Side-chain replacements in a minibinder against YedW

The target was the putative transcriptional regulatory protein YedW from Legionella.

Target sequence: MNKKYILLIEDNESIRKSLVWALEEESYPIITASNGKLALNLLEKEPLPSLIILDLMMPEMDGWTFRDQQKRNARTREIPTIITSARNRLDEILHHFPNELLLPKPFDMNHLLAIIEQKISFN

Starting minibinder sequence: SPLALFRAIPAFQAAVDKLPTLEEWQAAHERHKAALRKELEDLGDEEIDDKLELFDNFADWIIRRKQRQ

A model of the two together, with the target as the first chain:
């Protein structure tokens, strides 16, 4: 039986911990990475996450670099990925990644949870 | 503090859990937002605004959950 979890990639400690708190309140299994390098290391191990939540503006390795590496790897390219970013960056993101699932910050928790439920079955 | 948002959200939940009405939950929202703003006063205005908007989104989610109970 596959163990299903969400990988949250977010460098801001308070945002990361706030999201972990909220997702655990909804009973979602969640693992975190504070930067893209740590996230890529996690993706070398099994099981792979069922969904990735990615902040594109991480300082150590920005989300653009992580997403590019994810898409180049056959093991990881199909993992559903929600991309979060500042609202003023949406046009730039759509120019580089026209078909991404975007959730602008500050995102609506009910909208996030609806997307998660749509993309993942945890039964 | 880098943890101010993380602490503010559960603190607001705890306050809402002790209060009986939507009006009181909305008043608590404003009080906790004001307290969070004060904890963030050393940040730039744009960063403060971003974190307060995140707090508002979490607070709205908490209130909606409470209403469903």
């Amino acid at each position: 039986m596959n163990k299903k979890y969400i990988l949250l990639i977010e460098d801001n400690e308070s945002i990361r911990k706030s999201l972990v708190w909220a997702l655990e309140e909804e009973s979602y299994p969640i693992i975190t990475a504070s930067n893209g390098k740590l996230a890529l290391n996690l993706l070398e191990k099994e099981p792979l996450p069922s969904l990735i939540i990615l902040d594109l503006m991480m300082p150590e390795m920005d989300g653009w670099t992580f997403r590019d590496q994810q898409k180049r790897n056959a093991r990881t390219r199909e993992i559903p990925t929600i991309i979060t970013s500042a609202r003023n960056r949406l046009d730039e993101i759509l120019h580089h990644f026209p078909n991404e699932l975007l959730l602008p910050k500050p995102f609506d928790m009910n909208h996030l949870l609806a997307i998660i439920e749509q993309k993942i079955s945890f039964n | 503090s880098p943890l101010a948002l993380f602490r503010a959200i559960p603190a607001f939940q705890a306050a809402v859990d002790k209060l009986p009405t939507l009006e009181e939950w909305q008043a608590a929202h404003e009080r906790h937002k004001a307290a969070l703003r004060k904890e963030l006063e050393d940040l730039g205005d744009e960063e403060i605004d971003d974190k307060l908007e995140l707090f508002d989104n979490f607070a709205d989610w908490i209130i909606r959950r409470k209403q469903r109970q």

All structures and binding effects described here were predicted by computation, and none was measured in a laboratory.

The starting design served as the first template, the best design so far against which a candidate was judged. The first candidate carried L3W, at a binder loop leucine that lay against target Glu13 and Lys17. It was evaluated for its effect on binding, and the prediction was unfavorable. Tryptophan reached the same residues as leucine, so its ring apparently added bulk without finding a new partner.

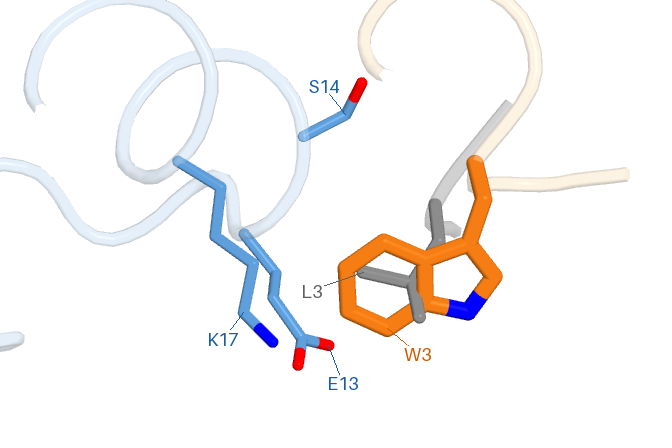
The L3W replacement, with the old side chain in gray, the new one in orange, and target Glu13, Ser14 and Lys17 in blue. These views use one predicted model apiece and draw its polar contacts as dashes; some don't hold up in repeat predictions, and the text doesn't count them.

The next candidate combined F6Q+W61I. Phe6, in the binder's first helix, touched target Lys17 and made a backbone hydrogen bond to Ser18, while Trp61, in its third helix, spanned target Trp21, Ala22, Glu26, Met109 and Leu113. Predicted affinity was severely compromised. The candidate could not be placed reliably on the target. Losing aromatic surface was a plausible cause, although the two replacements could not be judged separately.

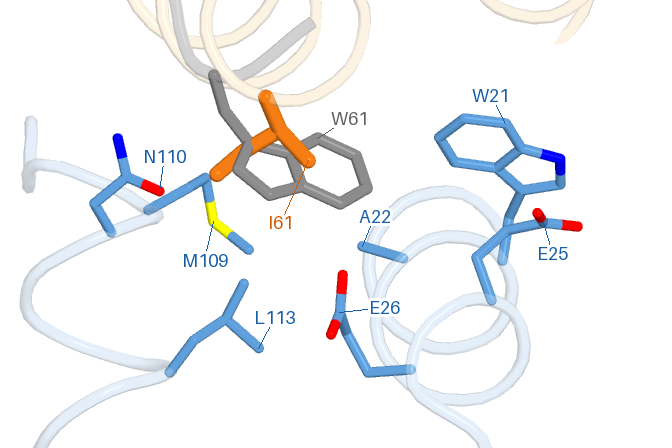
The W61I replacement among target residues including Trp21, Glu26, Met109 and Leu113.

N57I replaced a third-helix asparagine that rested on target Pro106 and Phe107 and hydrogen-bonded to the Phe107 backbone. Computationally, this candidate bound comparably to the template, which was retained. Isoleucine gave up the hydrogen bond but kept both neighbors and reached target Met109, while several contacts shifted elsewhere. The added nonpolar contact may have roughly offset the lost bond.

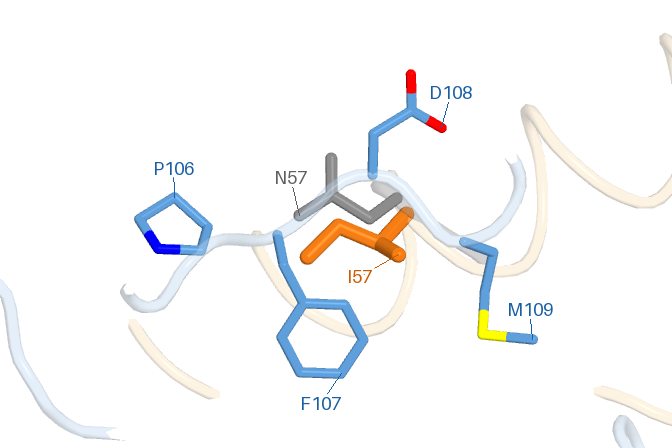
The N57I replacement beside target Pro106, Phe107, Asp108 and Met109.

L5E changed a first-helix leucine that only grazed target Ser14 and Ser18. Its predicted effect on binding was strongly unfavorable, and no dependable bound arrangement emerged. Such slight contacts did not explain so large a loss. The leucine may have supported the binder's own fold, or a carboxylate may have been costly to shield from water there.

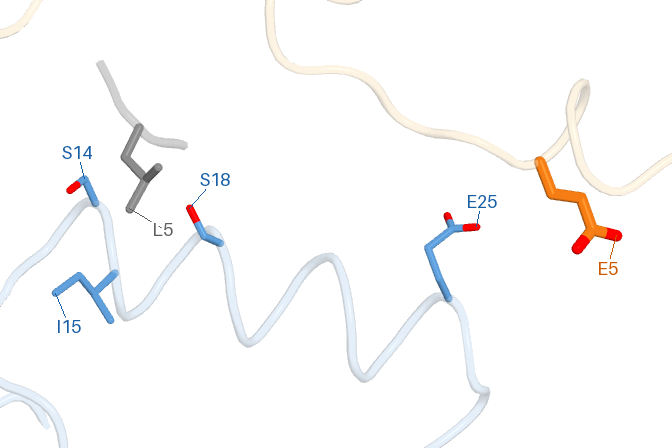
The L5E replacement overlaid on the template's pose, with target Ser14, Ile15, Ser18 and Glu25.

L54F+R65S altered two third-helix residues. Binder Leu54 sat against target Ile15 and Pro106, and binder Arg65 formed salt bridges with target Glu25 and Glu26. Modelled affinity was greatly reduced, and the binder's position became uncertain. Crowding by the phenyl ring, loss of the positive charge, or both could have been responsible.

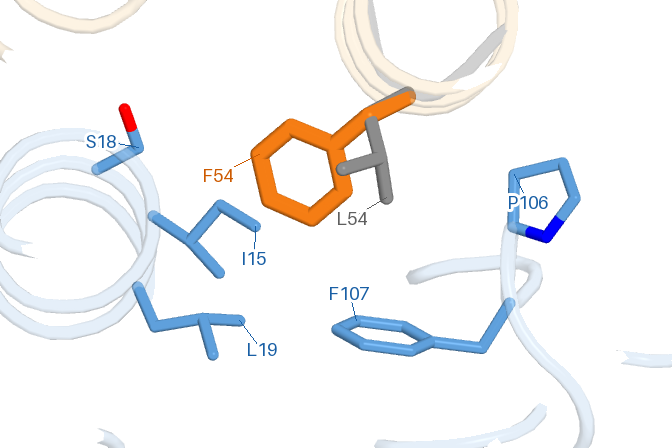
The L54F replacement overlaid on the template's pose, near target Ile15, Leu19, Pro106 and Phe107.

I9V shortened a first-helix isoleucine that leaned on target Trp21. In the prediction, this candidate bound less well than the template. Its contacts could not be assigned with confidence, but valine is one carbon smaller and may have covered the indole ring less fully.

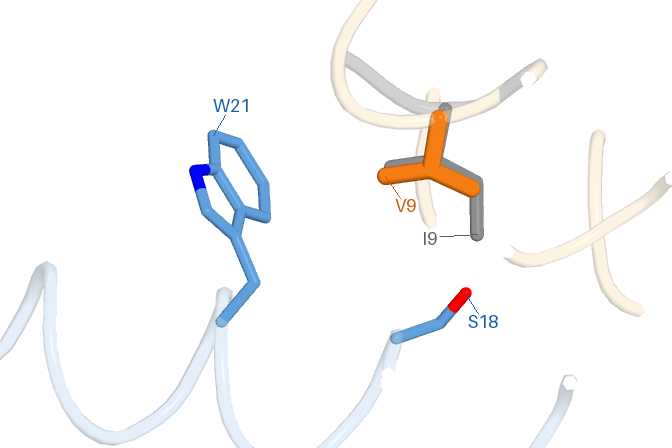
The I9V replacement beside target Ser18 and Trp21.

L5T+I9M changed both the binder leucine near target Ser14 and Ser18 and the isoleucine on target Trp21. The pair was evaluated for binding, and the computed result was strongly unfavorable. No trustworthy complex was obtained. Threonine is more polar than leucine and less suited to a helix, and methionine is more flexible than isoleucine, so either might have loosened the first helix.

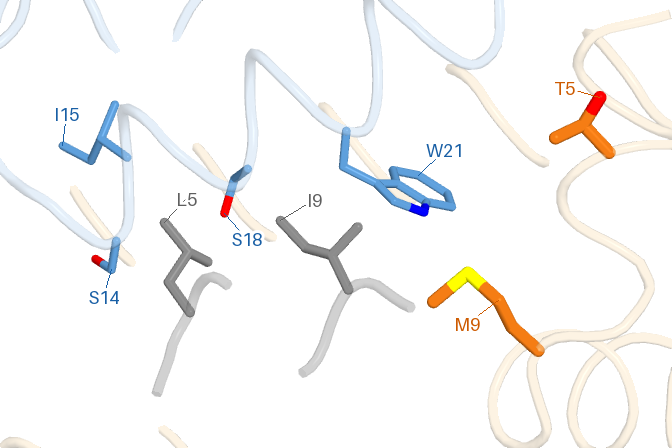
The L5T+I9M replacements overlaid on the template's pose, with target Ser14, Ile15, Ser18 and Trp21.

R65K exchanged the binder arginine that paired with target Glu25 and Glu26 for another basic residue. Predicted affinity improved, and this candidate became the template. Lys65 only brushed the two glutamates in this model, while binder Trp61 gained a contact with target Glu25. Weaker ion pairing did not readily explain a gain, but the slimmer lysine may have let the tryptophan settle better while keeping a positive charge near the acidic patch.

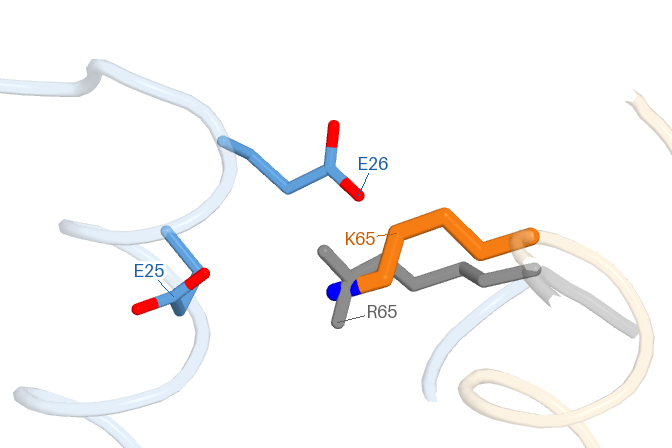
The R65K replacement beside target Glu25 and Glu26.

W61Y was made on the template carrying Lys65, where binder Trp61 contacted target Trp21, Ala22, Glu25, Glu26, Met109 and Leu113 and hydrogen-bonded to Glu26. Computationally, the candidate bound far less well than the template. Tyrosine kept the hydrogen bond but no longer reached Ala22 or Glu25, and binder Leu3, Pro10 and Asn57 also lost contacts. An aromatic ring with a hydrogen-bond donor was apparently not enough, and the site seemed to need the full breadth of the indole.

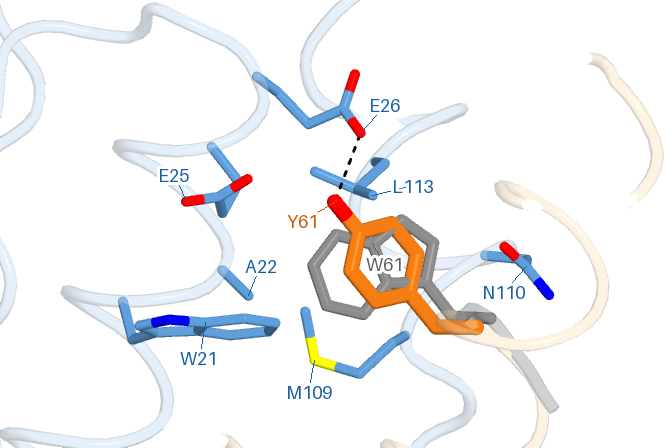
The W61Y replacement among target residues including Trp21, Ala22, Glu25, Glu26 and Met109.

L5Y+L54F put aromatic rings in place of two binder leucines, one at the fringe of target Ser14 and Ser18 and the other against target Ile15, Pro106 and Phe107. The predicted effect on binding was strongly unfavorable, with no well-defined placement on the target. Both candidates containing Phe54 had now fared very poorly, which suggested limited room there, but neither had tested that replacement alone.

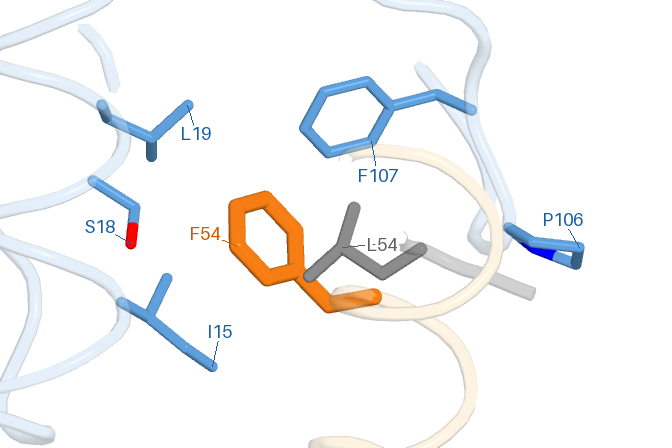
The L54F replacement with target Ile15, Ser18, Leu19, Pro106 and Phe107.

N57S shortened the binder asparagine, which in this template touched target Phe107 and Asp108 and hydrogen-bonded to the backbone of Pro106 and Phe107. Computed affinity improved, and Ser57 joined Lys65 in the template. Serine bonded to the backbone of target Phe107 and Met109, although binder Leu54 lost contact with Pro106. Since isoleucine had been tolerated, a hydrogen bond did not appear essential here, but a compact hydroxyl probably fitted the loop's backbone better than the longer amide.

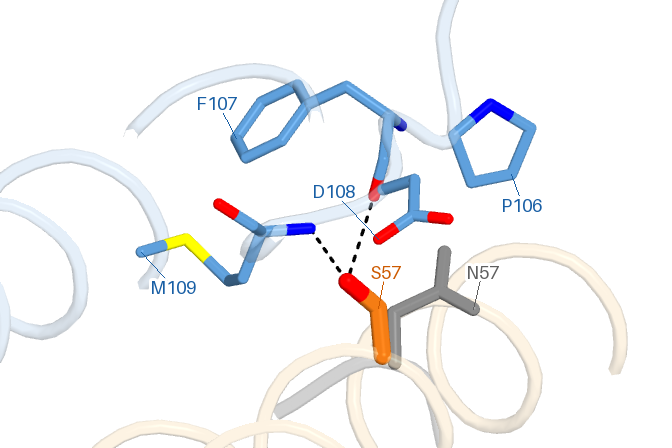
The N57S replacement beside target Pro106, Phe107, Asp108 and Met109.

I9V was then tried on this template, in which binder Ile9 still lay on target Trp21. The candidate was predicted to bind less well than the template. This time the contacts could be read, and valine still touched Trp21. The repeated loss in two backgrounds suggested that merely reaching the ring was insufficient and that isoleucine's extra carbon mattered.

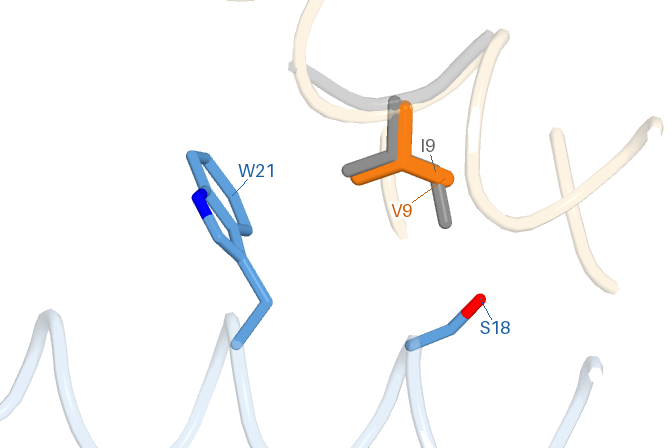
The I9V replacement with target Ser18 and Trp21.

F6R replaced the binder phenylalanine that lay along target Lys17 and made a backbone hydrogen bond to Ser14. Its effect on binding was modelled as unfavorable. Arginine kept the Lys17 contact and reached target Trp21, but the hydrogen bond disappeared. A positive charge next to a lysine was probably a poor exchange for a ring that could cover the lysine's hydrocarbon stem.

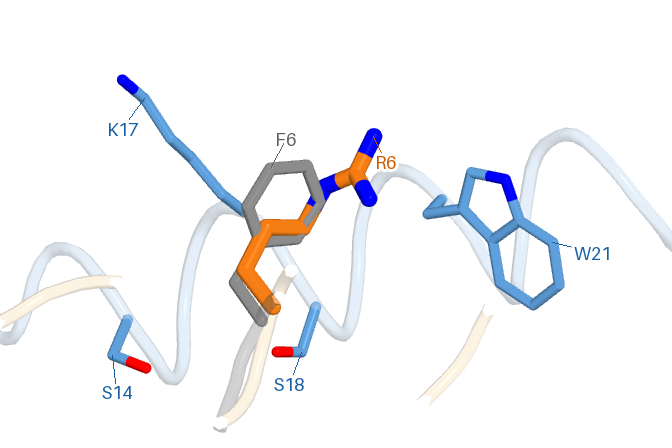
The F6R replacement near target Ser14, Lys17, Ser18 and Trp21.

Q13L changed a first-helix glutamine that bordered target Trp21. Predicted affinity was compromised. Leucine also touched Trp21, while binder Lys65, which in this template had a salt bridge to target Glu25, switched to Glu26. These contacts gave no clear explanation, though a position at the rim of an interface may prefer a side chain with a polar tip.

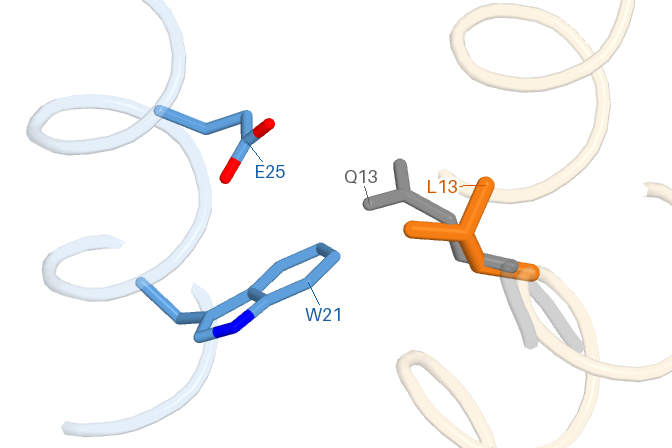
The Q13L replacement beside target Trp21 and Glu25.

E53D shortened a third-helix glutamate that formed a salt bridge with target Arg87 and rested on Pro106. Computationally, the candidate bound less favorably than the template. Aspartate stayed on Pro106 but lost the salt bridge, probably for lack of reach. Binder Phe6 also lost its backbone bond to target Ser14, and added contacts from binder Leu54 and Ile62 evidently did not compensate.

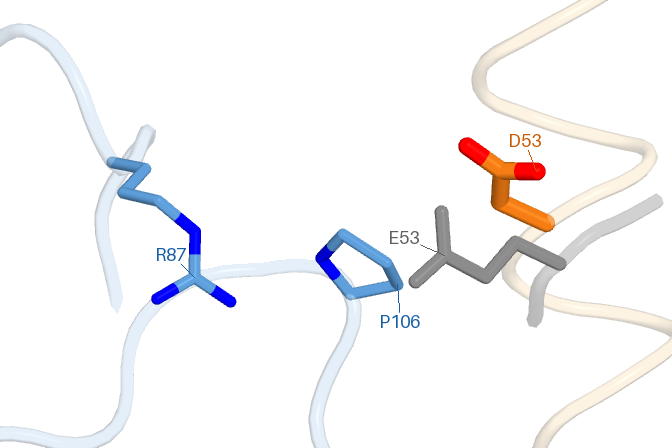
The E53D replacement beside target Arg87 and Pro106.

P10M+Q13K changed a proline and a glutamine about one turn apart in the first helix, both touching target Trp21. The predicted effect on binding was favorable, and both replacements entered the template. Met10 and Lys13 remained on Trp21. Binder Phe6 gained contacts with target Ser14 and Ser18, and binder Leu54 regained Pro106, although Lys65 lost its salt bridge to target Glu25. Removing proline may have relaxed the helix, and lysine may have offered the ring a hydrocarbon stem while keeping a polar tip, but neither replacement could be credited alone.

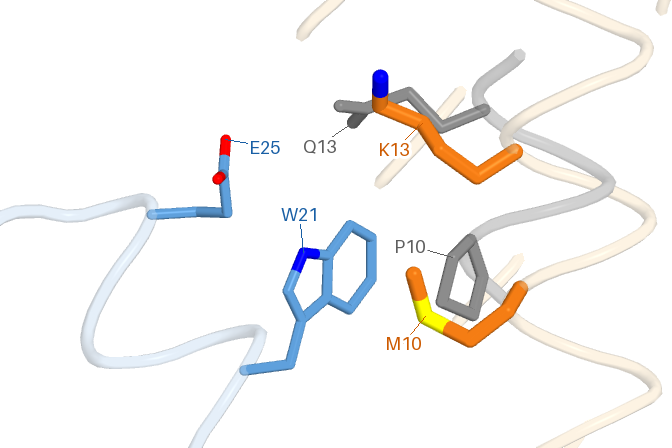
The P10M+Q13K replacements near target Trp21 and Glu25.

F58W enlarged a third-helix phenylalanine nestled among target Ser18, Leu19, Ala22 and Met109. Expected affinity was severely compromised, and the template was kept. No reliable bound structure was found, plausibly because a pocket that suited a phenyl ring could not accept an indole.

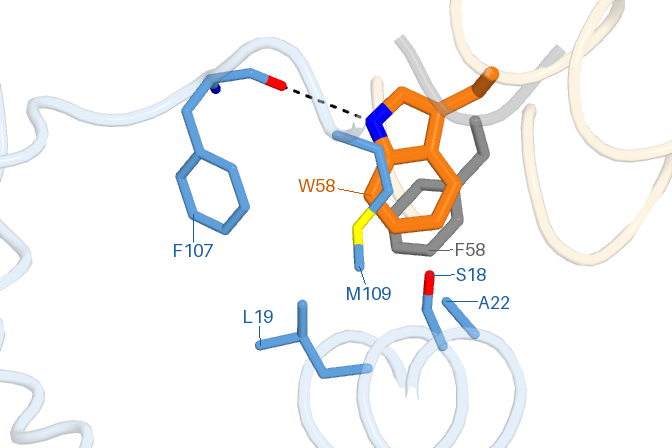
The F58W replacement among target Ser18, Leu19, Ala22, Phe107 and Met109.

The best design overall carried P10M+Q13K+N57S+R65K. It was predicted to bind far better than the starting design, and its interface was modelled with confidence.

Final minibinder sequence: SPLALFRAIMAFKAAVDKLPTLEEWQAAHERHKAALRKELEDLGDEEIDDKLELFDSFADWIIRKKQRQ

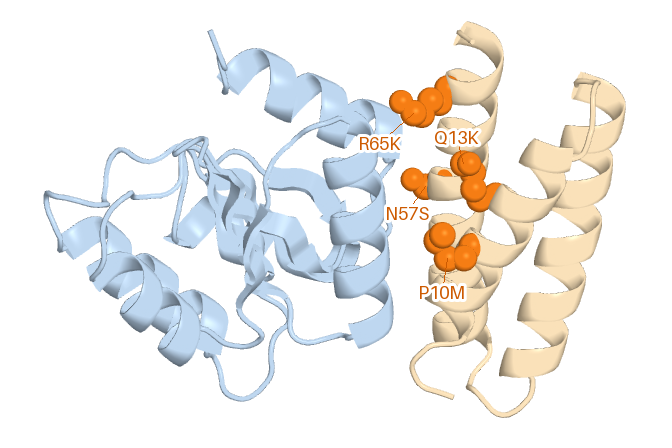
The whole final complex, with the target in pale blue, the binder in pale orange, and the side chains that differ from the start as orange spheres.

Taken together, the predictions favored a closely fitted nonpolar core on the binder's third helix. Leu54 met target Ile15, Pro106 and Phe107, Phe58 sat among Ser18, Leu19, Ala22 and Met109, and Trp61 stretched from target Trp21 to Leu113 while bonding to Glu26. A larger ring at position 58 or a smaller one at 61 was very costly, and phenylalanine at 54 remained suspect.

On the first helix, the predictions favored surrounding target Trp21 with binder Ile9 and the jointly introduced Met10 and Lys13, with Ile62 joining from the third helix. Binder Leu3 and Phe6 suited the surface around target Lys17, and Leu5 was best left alone despite its sparse contacts. The replacements to avoid were tryptophan at 3, glutamate at 5, arginine at 6, valine at 9 and leucine at 13.

Around this core, the predictions favored polar side chains of suitable length: glutamate rather than aspartate at 53 to reach target Arg87, a small serine at 57 to bond to the backbone of target Phe107 and Met109, and lysine rather than arginine at 65, which together with binder Arg68 paired with target Glu26.